# Design review: an antibody Fv against Brucella melitensis MsrB

The binder covers a surface of strands and loops on the peptide methionine sulfoxide reductase MsrB from Brucella melitensis biotype 1. On one side, a strand with acidic side chains leads into a methionine-bearing loop. On the other, a loop presents a proline, a valine and consecutive glycines.

Target sequence: MKYQKSAEAIAKLSAEQYRVTQENGTERPGTGEYLYNKEPGIYVDIVSGEPLFASSDKYESHCGWPSFTKPIERANVTELTDMSHGMVRTEVRSAHGDSHLGHVFPDGPVDRGGLRYCINSASLRFVPKDRMEAEGYGDYLDQVEG

Starting Fv: VH: QVQLQESGPGLVKPSETLSLTCTVSGFSIRRYLWHWVRQAPGKGLEWLGVIDGKGTTKYNTPFTSRLTISVDTSKNQFSLKLSSVTAADTAVYYCARIYLGVLDHWGQGTLVTVSS VL: EIVLTQSPDFQSVTPKEKVTITCRASQSVEIYLHWYQQKPDQSPKLLIKHVFRLESGIPSRFSGSGSGTDFTLTINSLEAEDAATYYCQQGLSVVVTFGQGTKLEIK

Modelled complex:
Amino acid sequence: MKYQKSAEAIAKLSAEQYRVTQENGTERPGTGEYLYNKEPGIYVDIVSGEPLFASSDKYESHCGWPSFTKPIERANVTELTDMSHGMVRTEVRSAHGDSHLGHVFPDGPVDRGGLRYCINSASLRFVPKDRMEAEGYGDYLDQVEG
Amino acid sequence: QVQLQESGPGLVKPSETLSLTCTVSGFSIRRYLWHWVRQAPGKGLEWLGVIDGKGTTKYNTPFTSRLTISVDTSKNQFSLKLSSVTAADTAVYYCARIYLGVLDHWGQGTLVTVSS
Amino acid sequence: EIVLTQSPDFQSVTPKEKVTITCRASQSVEIYLHWYQQKPDQSPKLLIKHVFRLESGIPSRFSGSGSGTDFTLTINSLEAEDAATYYCQQGLSVVVTFGQGTKLEIK
């Protein structure tokens, strides 16, 4: 498999990255590394490296976490909904890294599909556009502005 | 492409148990919430209950004493049992998936008649 | 329980007319209000989700509006195949409720 969960990748996680990706935690609103990032590039799973979101799909939702209108690669994102006490939410996970990413809501921009992927920065690693080819993400360059 | 298909007996005697199964294809049943809805002839839609992939349920209040919804993840199916049926339980029964609050995929429906 | 009340219950309509159906919720359902069309002997067909969003394959003559407790389905220029029963549905939480339905027939 091109992208997978490895013991080496897990060992490199900070305590916060581990808590969020492996223990379904949520970073505090307003604190995430990428909340205000406006650089062109892509966001990949911090565990597997699989591409998850493009900068061109990022927008300001004012919810306190990075927000995206859609994933860059639909096959790399899975969803899970259950009826935990108090709330019904649809969780979003990486398909190959099996990392908790965040949740999806139907209150996103109507003219861009109506969805809001509300994603923890701690689950992501940003790859700037000018590094994408060197890191093996060249196939996604056409999905990035700038 | 999510597809849902109801199956079960179309005729049930009064006082017996109505039993239906919904077979899901295109997605793992573990990942979403699954609903039963019915519609008596000439009447509106009536929600019966919901189940998640862990087997957690919520039933519409009038049915709490008679209704059991269950899930079998190995067969990608969920099921309905309604005990002590009467003629008032004659209806078309639908299974459906809910996603972000909307019932976006429905089975074709199966008519169940309660008659002697 | 959130009660959805549709108006009218029944309407006889002429092709090309603009048709408006309302749905009023007993408490706010936010944007979790959806519309379905049902023709005889068929399962309900999703038309509009989350108040405004037209489902893929649904003609643009259908539109939705509203927020909170008051919602409207509009058919801007009715066609003969639009004769059907229409339901609103709320899905704010795990409990789902439906409006009582609005039947449209062709004059």
């Amino acid at each position: 498999m091109k992208y997978q969960k490895s013991a080496e990748a897990i060992a490199k996680l900070s305590a916060e990255q581990y808590r969020v990706t492996q223990e379904n935690g949520t970073e505090r609103p307003g604190t995430g590394e990428y909340l205000y990032n406006k650089e062109p590039g892509i966001y990949v799973d911090i565990v597997s490296g699989e591409p998850l979101f493009a900068s061109s799909d990022k927008y300001e939702s004012h919810c306190g976490w990075p927000s995206f209108t859609k994933p860059i690669e639909r096959a790399n994102v899975t969803e899970l909904t259950d009826m935990s006490h108090g709330m019904v939410r649809t969780e979003v996970r990486s398909a190959h890294g099996d990392s908790h990413l965040g949740h999806v809501f139907p209150d996103g921009p109507v003219d861009r599909g109506g969805l809001r992927y509300c994603i923890n920065s701690a689950s992501l690693r940003f790859v700037p556009k000018d590094r994408m080819e060197a890191e093996g993400y060249g196939d996604y360059l056409d999905q990035v502005e700038g | 492409q999510v597809q849902l298909q109801e199956s079960g007996p179309g005729l049930v005697k009064p006082s017996e148990t109505l039993s239906l199964t919904c077979t899901v294809s295109g997605f793992s049943i573990r990942r979403y919430l699954w609903h039963w809805v019915r519609q008596a002839p000439g009447k509106g839609l009536e929600w019966l209950g919901v189940i998640d992939g862990k087997g957690t349920t919520k039933y519409n209040t009038p049915f709490t004493s008679r209704l059991t919804i269950s899930v079998d993840t190995s067969k990608n199916q969920f099921s309905l049992k309604l005990s002590s049926v009467t003629a008032a339980d004659t209806a078309v029964y639908y299974c459906a998936r809910i996603y972000l609050g909307v019932l976006d995929h429905w089975g074709q429906g199966t008519l169940v008649t309660v008659s002697s | 329980e959130i009660v959805l009340t549709q108006s009218p219950d029944f309407q006889s309509v002429t092709p090309k007319e603009k048709v408006t159906i309302t749905c009023r919720a007993s408490q706010s359902v936010e944007i979790y209000l959806h519309w379905y069309q049902q023709k005889p002997d068929q399962s309900p067909k999703l038309l509009i989700k989350h108040v405004f969003r037209l489902e893929s394959g649904i003609p643009s003559r259908f539109s939705g509006s509203g927020s909170g407790t008051d919602f409207t389905l509009t058919i801007n220029s009715l066609e003969a195949e639009d004769a059907a029963t229409y339901y609103c549905q709320q899905g704010l939480s795990v409990v789902v409720t439906f409006g009582q339905g609005t039947k449209l027939e062709i004059k």

All structures and binding outcomes here are computed predictions, and none has been checked by experiment. Numbering is sequential along each chain and follows no antibody scheme. Binder residues carry VH or VL, and residues without a prefix belong to the target.

At the start, VH lies along target E79 to M83, with VL V94 joining it around M83 and V88. VH L100 and VL I31, Y32 and H50 gather around target P106. Each mutant is made from the incumbent, the best design so far, and compared with it.

## The light chain along the P106 to G114 loop

With VL R53N, the binder is predicted to bind the target about as tightly as before. The CDR-L2 arginine lies against G113 and hydrogen-bonds to its backbone, whereas asparagine only grazes V110 and G114. That hydrogen bond seems to add little, perhaps because water can replace it. The starting design remains the incumbent.

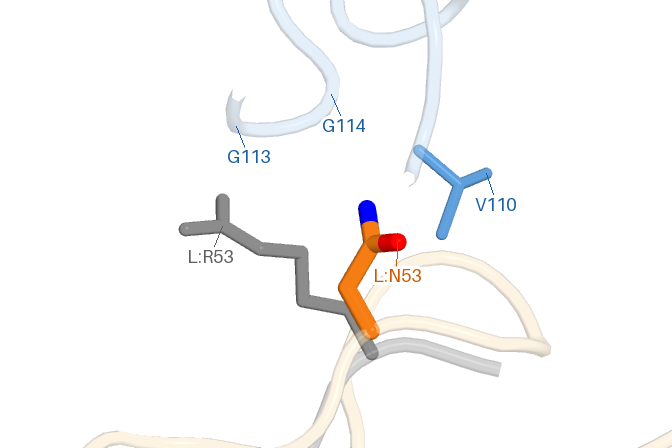
VL R53N beside target V110, G113 and G114, with the old side chain in gray, the new one in orange and the target residues in blue. Here and below, any dashes link polar atoms that lie close in one sampled model; some don't hold up in repeat predictions, and the text doesn't count them.

Were the binder to take on VL I31S, the expected result would be a loss of binding. The CDR-L1 isoleucine rests on P106 and D107, while serine keeps no lasting contact. New hydrogen bonds from VL R53 to the backbone of P106 and G114 apparently do not make up for the missing nonpolar surface. The change is dropped.

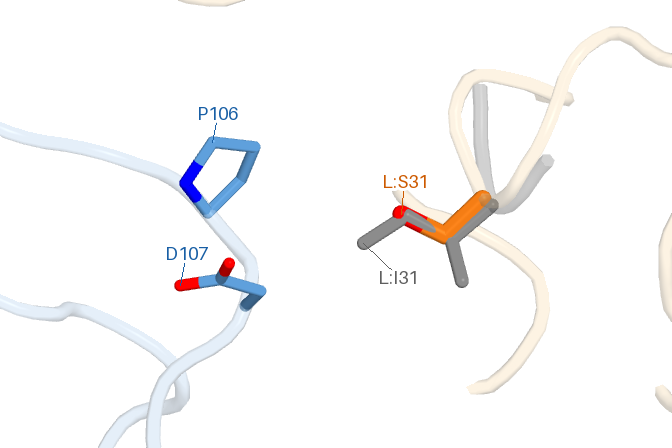
VL I31S with target P106 and D107.

The VL R53F mutant is set against the incumbent, and its computed binding is superior. Phenylalanine gives up the hydrogen bond to G113 but spreads across V110, G113 and G114. Glycines leave the backbone open to a flat ring, and valine offers a nonpolar neighbor, which may explain why phenylalanine helps where asparagine does not. This mutant becomes the incumbent.

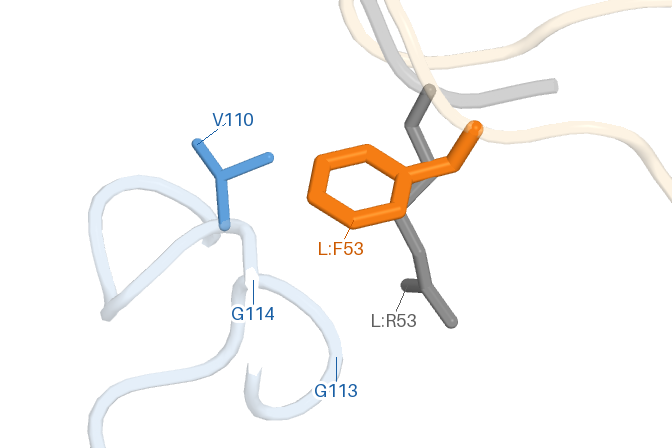
VL R53F with target V110, G113 and G114.

With VL I31V + VL F52L in place, predicted binding is slightly stronger than for the incumbent. Valine keeps the P106 contact and also meets D107, preserving the branched nonpolar character that serine lacks. Leucine settles against V110, which the phenylalanine it replaces only brushes. Both changes are carried forward, though their contributions cannot be separated.

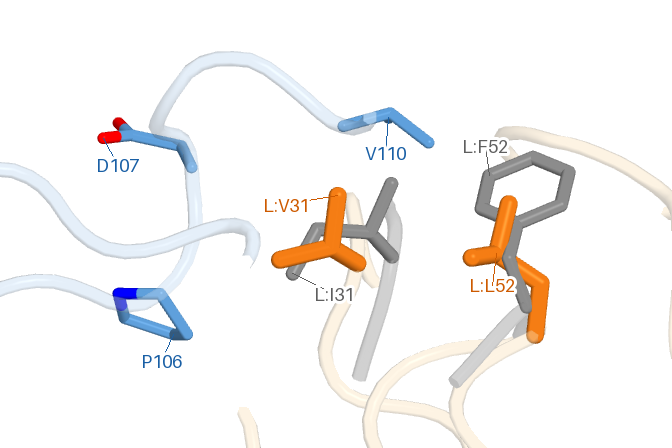
VL I31V + VL F52L with target P106, D107 and V110.

## CDR-H1 along the acidic strand

With VH L33E, the binder appears in the model to bind far less tightly. Glutamate touches T81, M83 and V88 just as leucine does, but VH V50 and VH T56 lose their hold on M83. The likely cost is placing a charge against methionine and valine, on a stretch of target that is already acidic. Leucine stays.

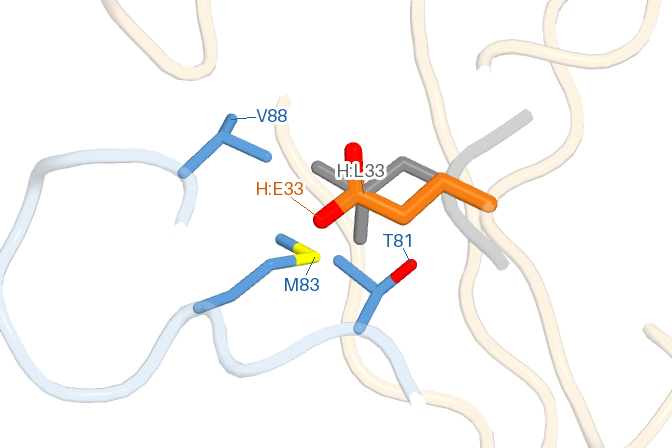
VH L33E with target T81, M83 and V88.

Were the binder to adopt VH R31L, predicted binding would be essentially unchanged. Leucine loses the arginine's hydrogen bond to the E79 backbone and its contact with L80, but keeps the backbone-to-backbone bond with T81, which needs no particular side chain. VH D52 and VH K54 gain contacts with D82 that may offset the losses. The change is not kept.

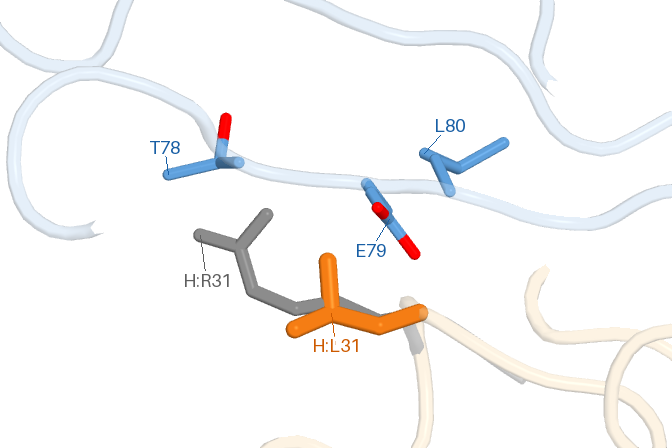
VH R31L with target T78, E79 and L80.

## CDR-L2 and the heavy chain at the center of the site

Set against the incumbent, the VL H50I + VL F53S mutant is far inferior in predicted binding. The changes remove the histidine ring from P106 and the phenyl ring from V110, G113 and G114. The mutant cannot be placed reliably on the target, so its new contacts are unknown. Lost ring packing is a plausible cause, but this pair cannot show which change matters more, and both are discarded.

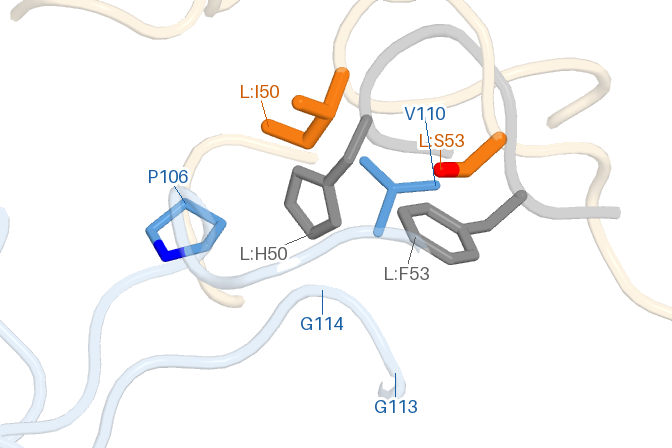
VL H50I + VL F53S with target P106, V110, G113 and G114.

With VH L33S + VH Y99V in place, modelled binding is weaker than for the incumbent. Serine hydrogen-bonds to T81 but no longer reaches M83 or V88, and valine scarcely meets E79, to which the tyrosine is hydrogen-bonded. The backbone bond from VH R31 to T81 also goes, as does the contact of VH L100 with P106. Either smaller side chain could be responsible, and neither is kept.

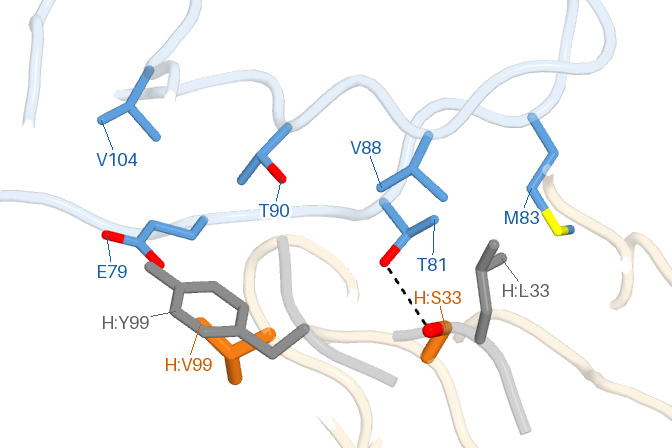
VH L33S + VH Y99V with target E79, T81, M83 and V88.

With VH L100Q + VL S93M, the binder is predicted to hold the target far less tightly. The CDR-H3 leucine sits against V104 and P106. Glutamine stays on P106 and forms hydrogen bonds to T90 and the V104 backbone, while methionine, like the serine before it, only skims G86 and V88. The new bonds may fail to repay the cost of burying an amide, although neither change is tested alone. The incumbent stands.

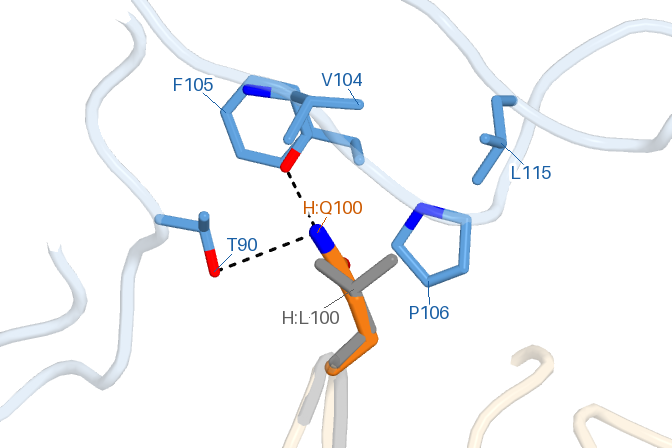
VH L100Q with target T90, V104 and P106.

## CDR-L3 at the M83 to V88 loop

Were the binder to take on VL S93W + VL V94I, the computed result would be a loss of binding. Tryptophan reaches M87, which serine does not, and isoleucine keeps the valine's contacts with M83 and V88 while losing G86. The added bulk may fit poorly against this loop, but the contacts give no clear cause. The pair is set aside.

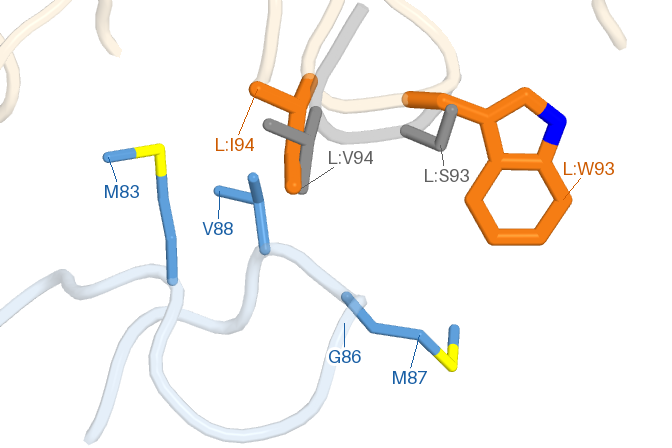
VL S93W + VL V94I with target M83, G86, M87 and V88.

The VL V94Y mutant is compared with the incumbent, and their predicted binding is indistinguishable. Tyrosine stays against M83 and G86 but leaves V88. Meanwhile VH D52 gains a hydrogen bond to the M83 backbone and VH K54 a salt bridge with D82. The position seems to accept a large ring without profiting from it, and valine stays.

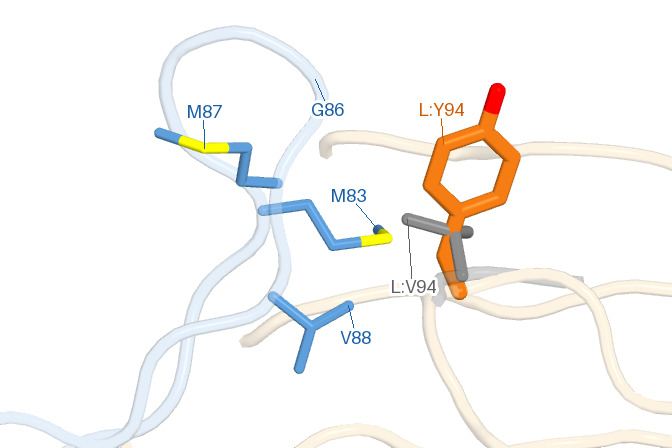
VL V94Y with target M83, G86, M87 and V88.

With VL S93G in place, binding is predicted to be slightly stronger than for the incumbent. Serine is only marginally in touch with G86 and V88, and glycine only with V88, so direct contacts do not explain the gain. Glycine may let CDR-L3 take a more comfortable backbone shape. The change is carried forward.

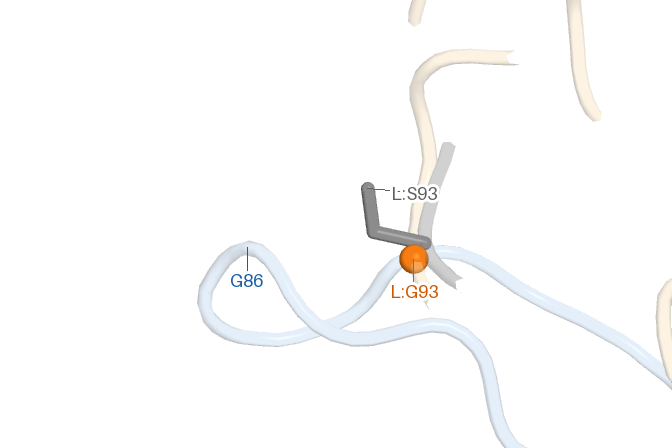
VL S93G with target G86.

## Around E79 and P106

With VH R31L, now made on the incumbent carrying VL G93, the modelled binder again binds about as tightly. Leucine loses the hydrogen bond to the E79 backbone, but this time keeps the L80 contact as well as the backbone pairing with T81. Both tests suggest that the arginine side chain is dispensable. The incumbent is unchanged.

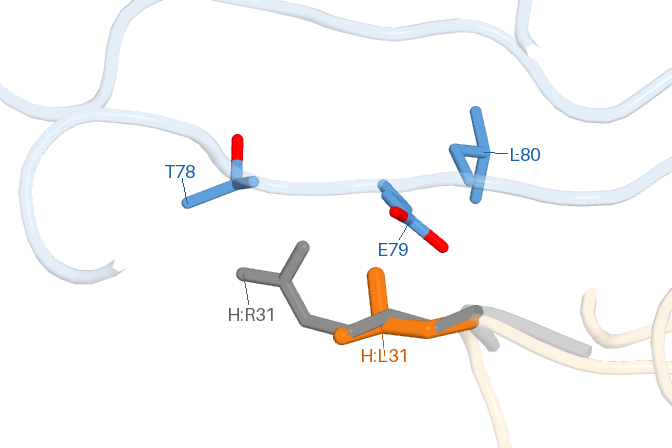
VH R31L with target T78, E79 and L80.

Were the binder to acquire VL Y32F, binding would be expected to weaken. Both rings lie against P106, and the contacts show no difference that explains the loss. The hydroxyl may support the neighboring binder loops or interact with water, but that is conjecture. Tyrosine is retained.

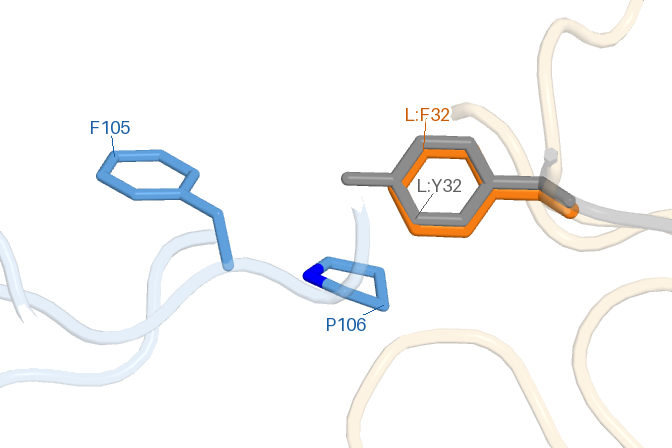
VL Y32F with target F105 and P106.

Set against the incumbent, the VH Y99H mutant comes out level in computed binding. Histidine keeps the hydrogen bond to E79 without the tyrosine's packing, and VH Y32 now both touches and hydrogen-bonds to that glutamate. A donor facing E79 may be what this position needs, which would fit the earlier valine mutant, though that one also alters VH L33. The change is not adopted.

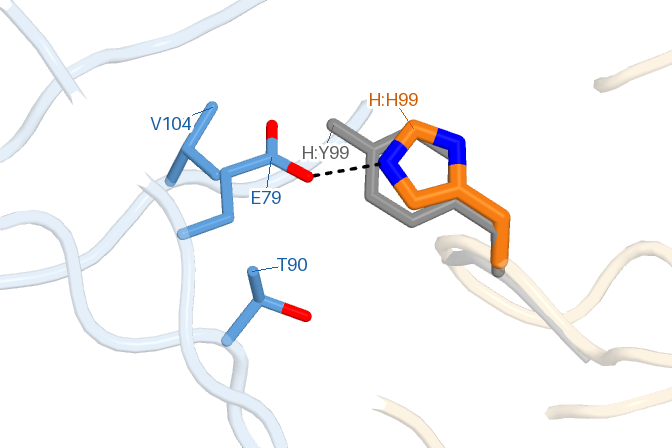
VH Y99H with target E79, T90 and V104.

With VL H50I in place on its own, predicted binding is far weaker than for the incumbent. Isoleucine still meets P106, but VL V31 loses its contact with that proline. A flat histidine ring probably fits here in a way that a branched aliphatic chain cannot. This change could account for much of the earlier loss with VL F53S, although that does not show the serine to be harmless. Histidine stays.

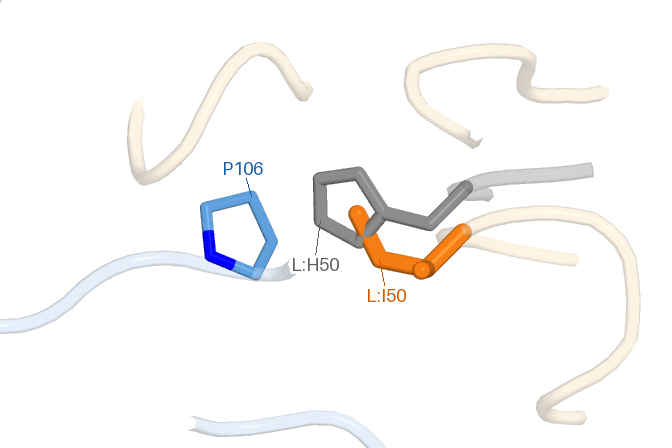
VL H50I with target P106.

## CDR-H2 and CDR-H1 beside E79 to M83

With VH T56M, the binder is predicted to bind just as tightly. Threonine and methionine both rest against M83, and no other contact shifts. Since VH L33, VH V50 and VL V94 also attend M83, a longer side chain may have little left to cover. Threonine is kept.

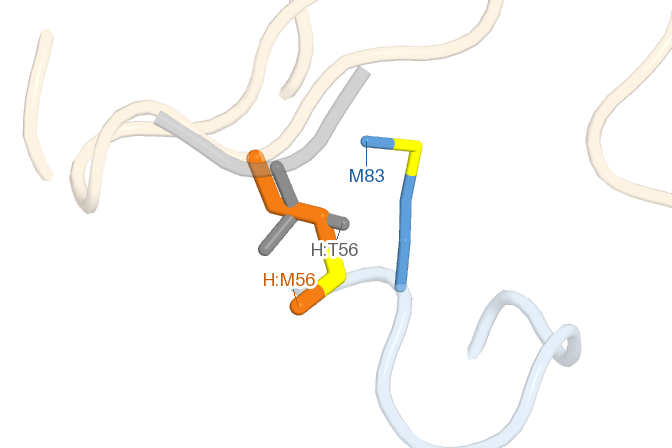
VH T56M with target M83.

Were the binder to take on VH K54R, no appreciable change in binding would be expected. The lysine's salt bridge with D82 gives way to a hydrogen bond from arginine to the M83 backbone. The two interactions may be of similar worth, or both may be minor, as the salt bridge comes and goes among the mutants. Lysine remains.

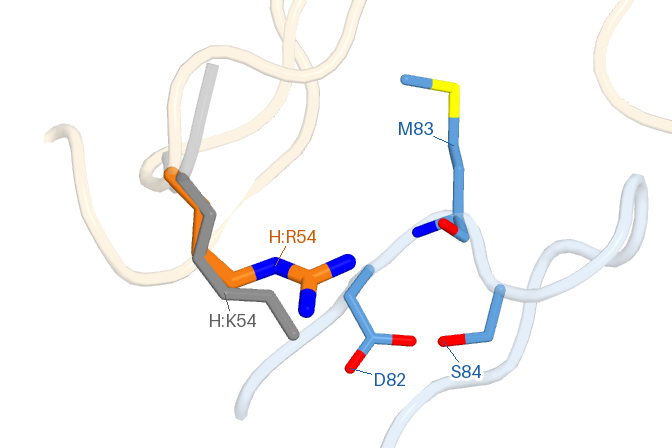
VH K54R with target D82, M83 and S84.

The VH Y32T mutant is set against the incumbent, and its predicted binding is slightly superior. Tyrosine makes only glancing contact with E79 and T81, and threonine only with T81. No new contact explains the gain, though a smaller residue might let CDR-H1 sit more easily along the strand. This change is kept.

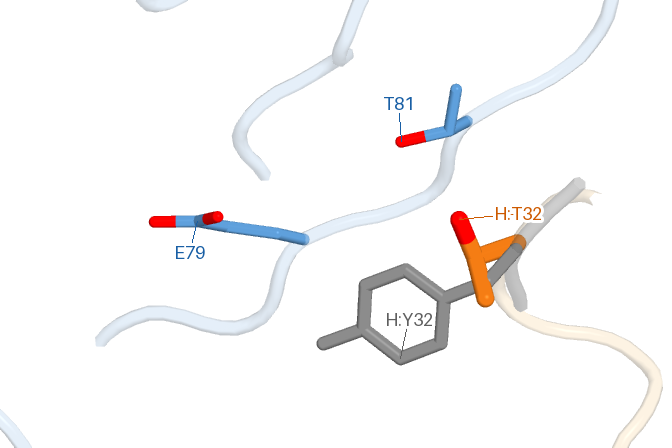
VH Y32T with target E79 and T81.

## The whole interface

The best design overall carries VH Y32T + VL I31V + VL F52L + VL R53F + VL S93G. It is predicted to bind far better than the starting Fv, and its interface is modelled with confidence. VL R53F is the clearest single step, and the other accepted steps are each slight.

Final Fv: VH: QVQLQESGPGLVKPSETLSLTCTVSGFSIRRTLWHWVRQAPGKGLEWLGVIDGKGTTKYNTPFTSRLTISVDTSKNQFSLKLSSVTAADTAVYYCARIYLGVLDHWGQGTLVTVSS VL: EIVLTQSPDFQSVTPKEKVTITCRASQSVEVYLHWYQQKPDQSPKLLIKHVLFLESGIPSRFSGSGSGTDFTLTINSLEAEDAATYYCQQGLGVVVTFGQGTKLEIK

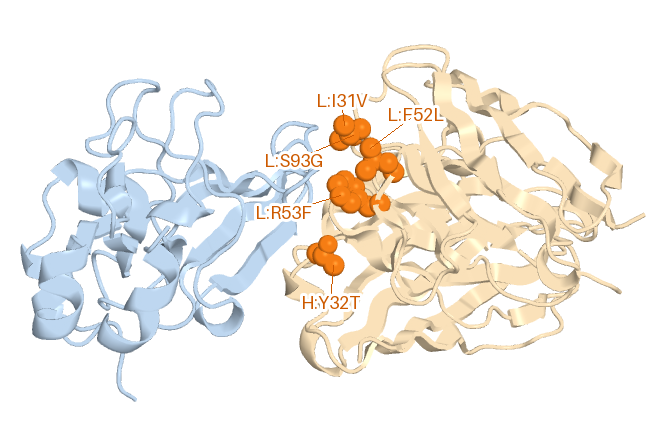
The final complex, with the target in pale blue, the binder in pale orange and the side chains that differ from the start as orange spheres.

The predictions favor a binder that encloses target P106 with rings and nonpolar side chains: histidine at VL 50, tyrosine at VL 32, valine or isoleucine at VL 31 and, on the evidence of a paired change, leucine at VH 100. Over V110, G113 and G114 they favor phenylalanine at VL 53, with leucine beside it at VL 52. Against M83 and V88 they favor leucine at VH 33, supported by valine or tyrosine at VL 94.

The polar contacts allow more choice. Tyrosine or histidine at VH 99 can bond to E79, arginine or leucine at VH 31 preserves the backbone pairing with T81, and lysine or arginine serves at VH 54. At VL 93 and VH 32, which hardly touch the target, the smaller glycine and threonine are mildly preferred.

The predictions argue against a negative charge at VH 33, isoleucine at VL 50, serine at VL 31 and removal of the hydroxyl from VL Y32. Less certainly, they disfavor a polar residue at VH 100 and added bulk at VL 93. On this surface they tend to reward well-matched packing, and extra hydrogen bonds do not rescue the mutants that lose it.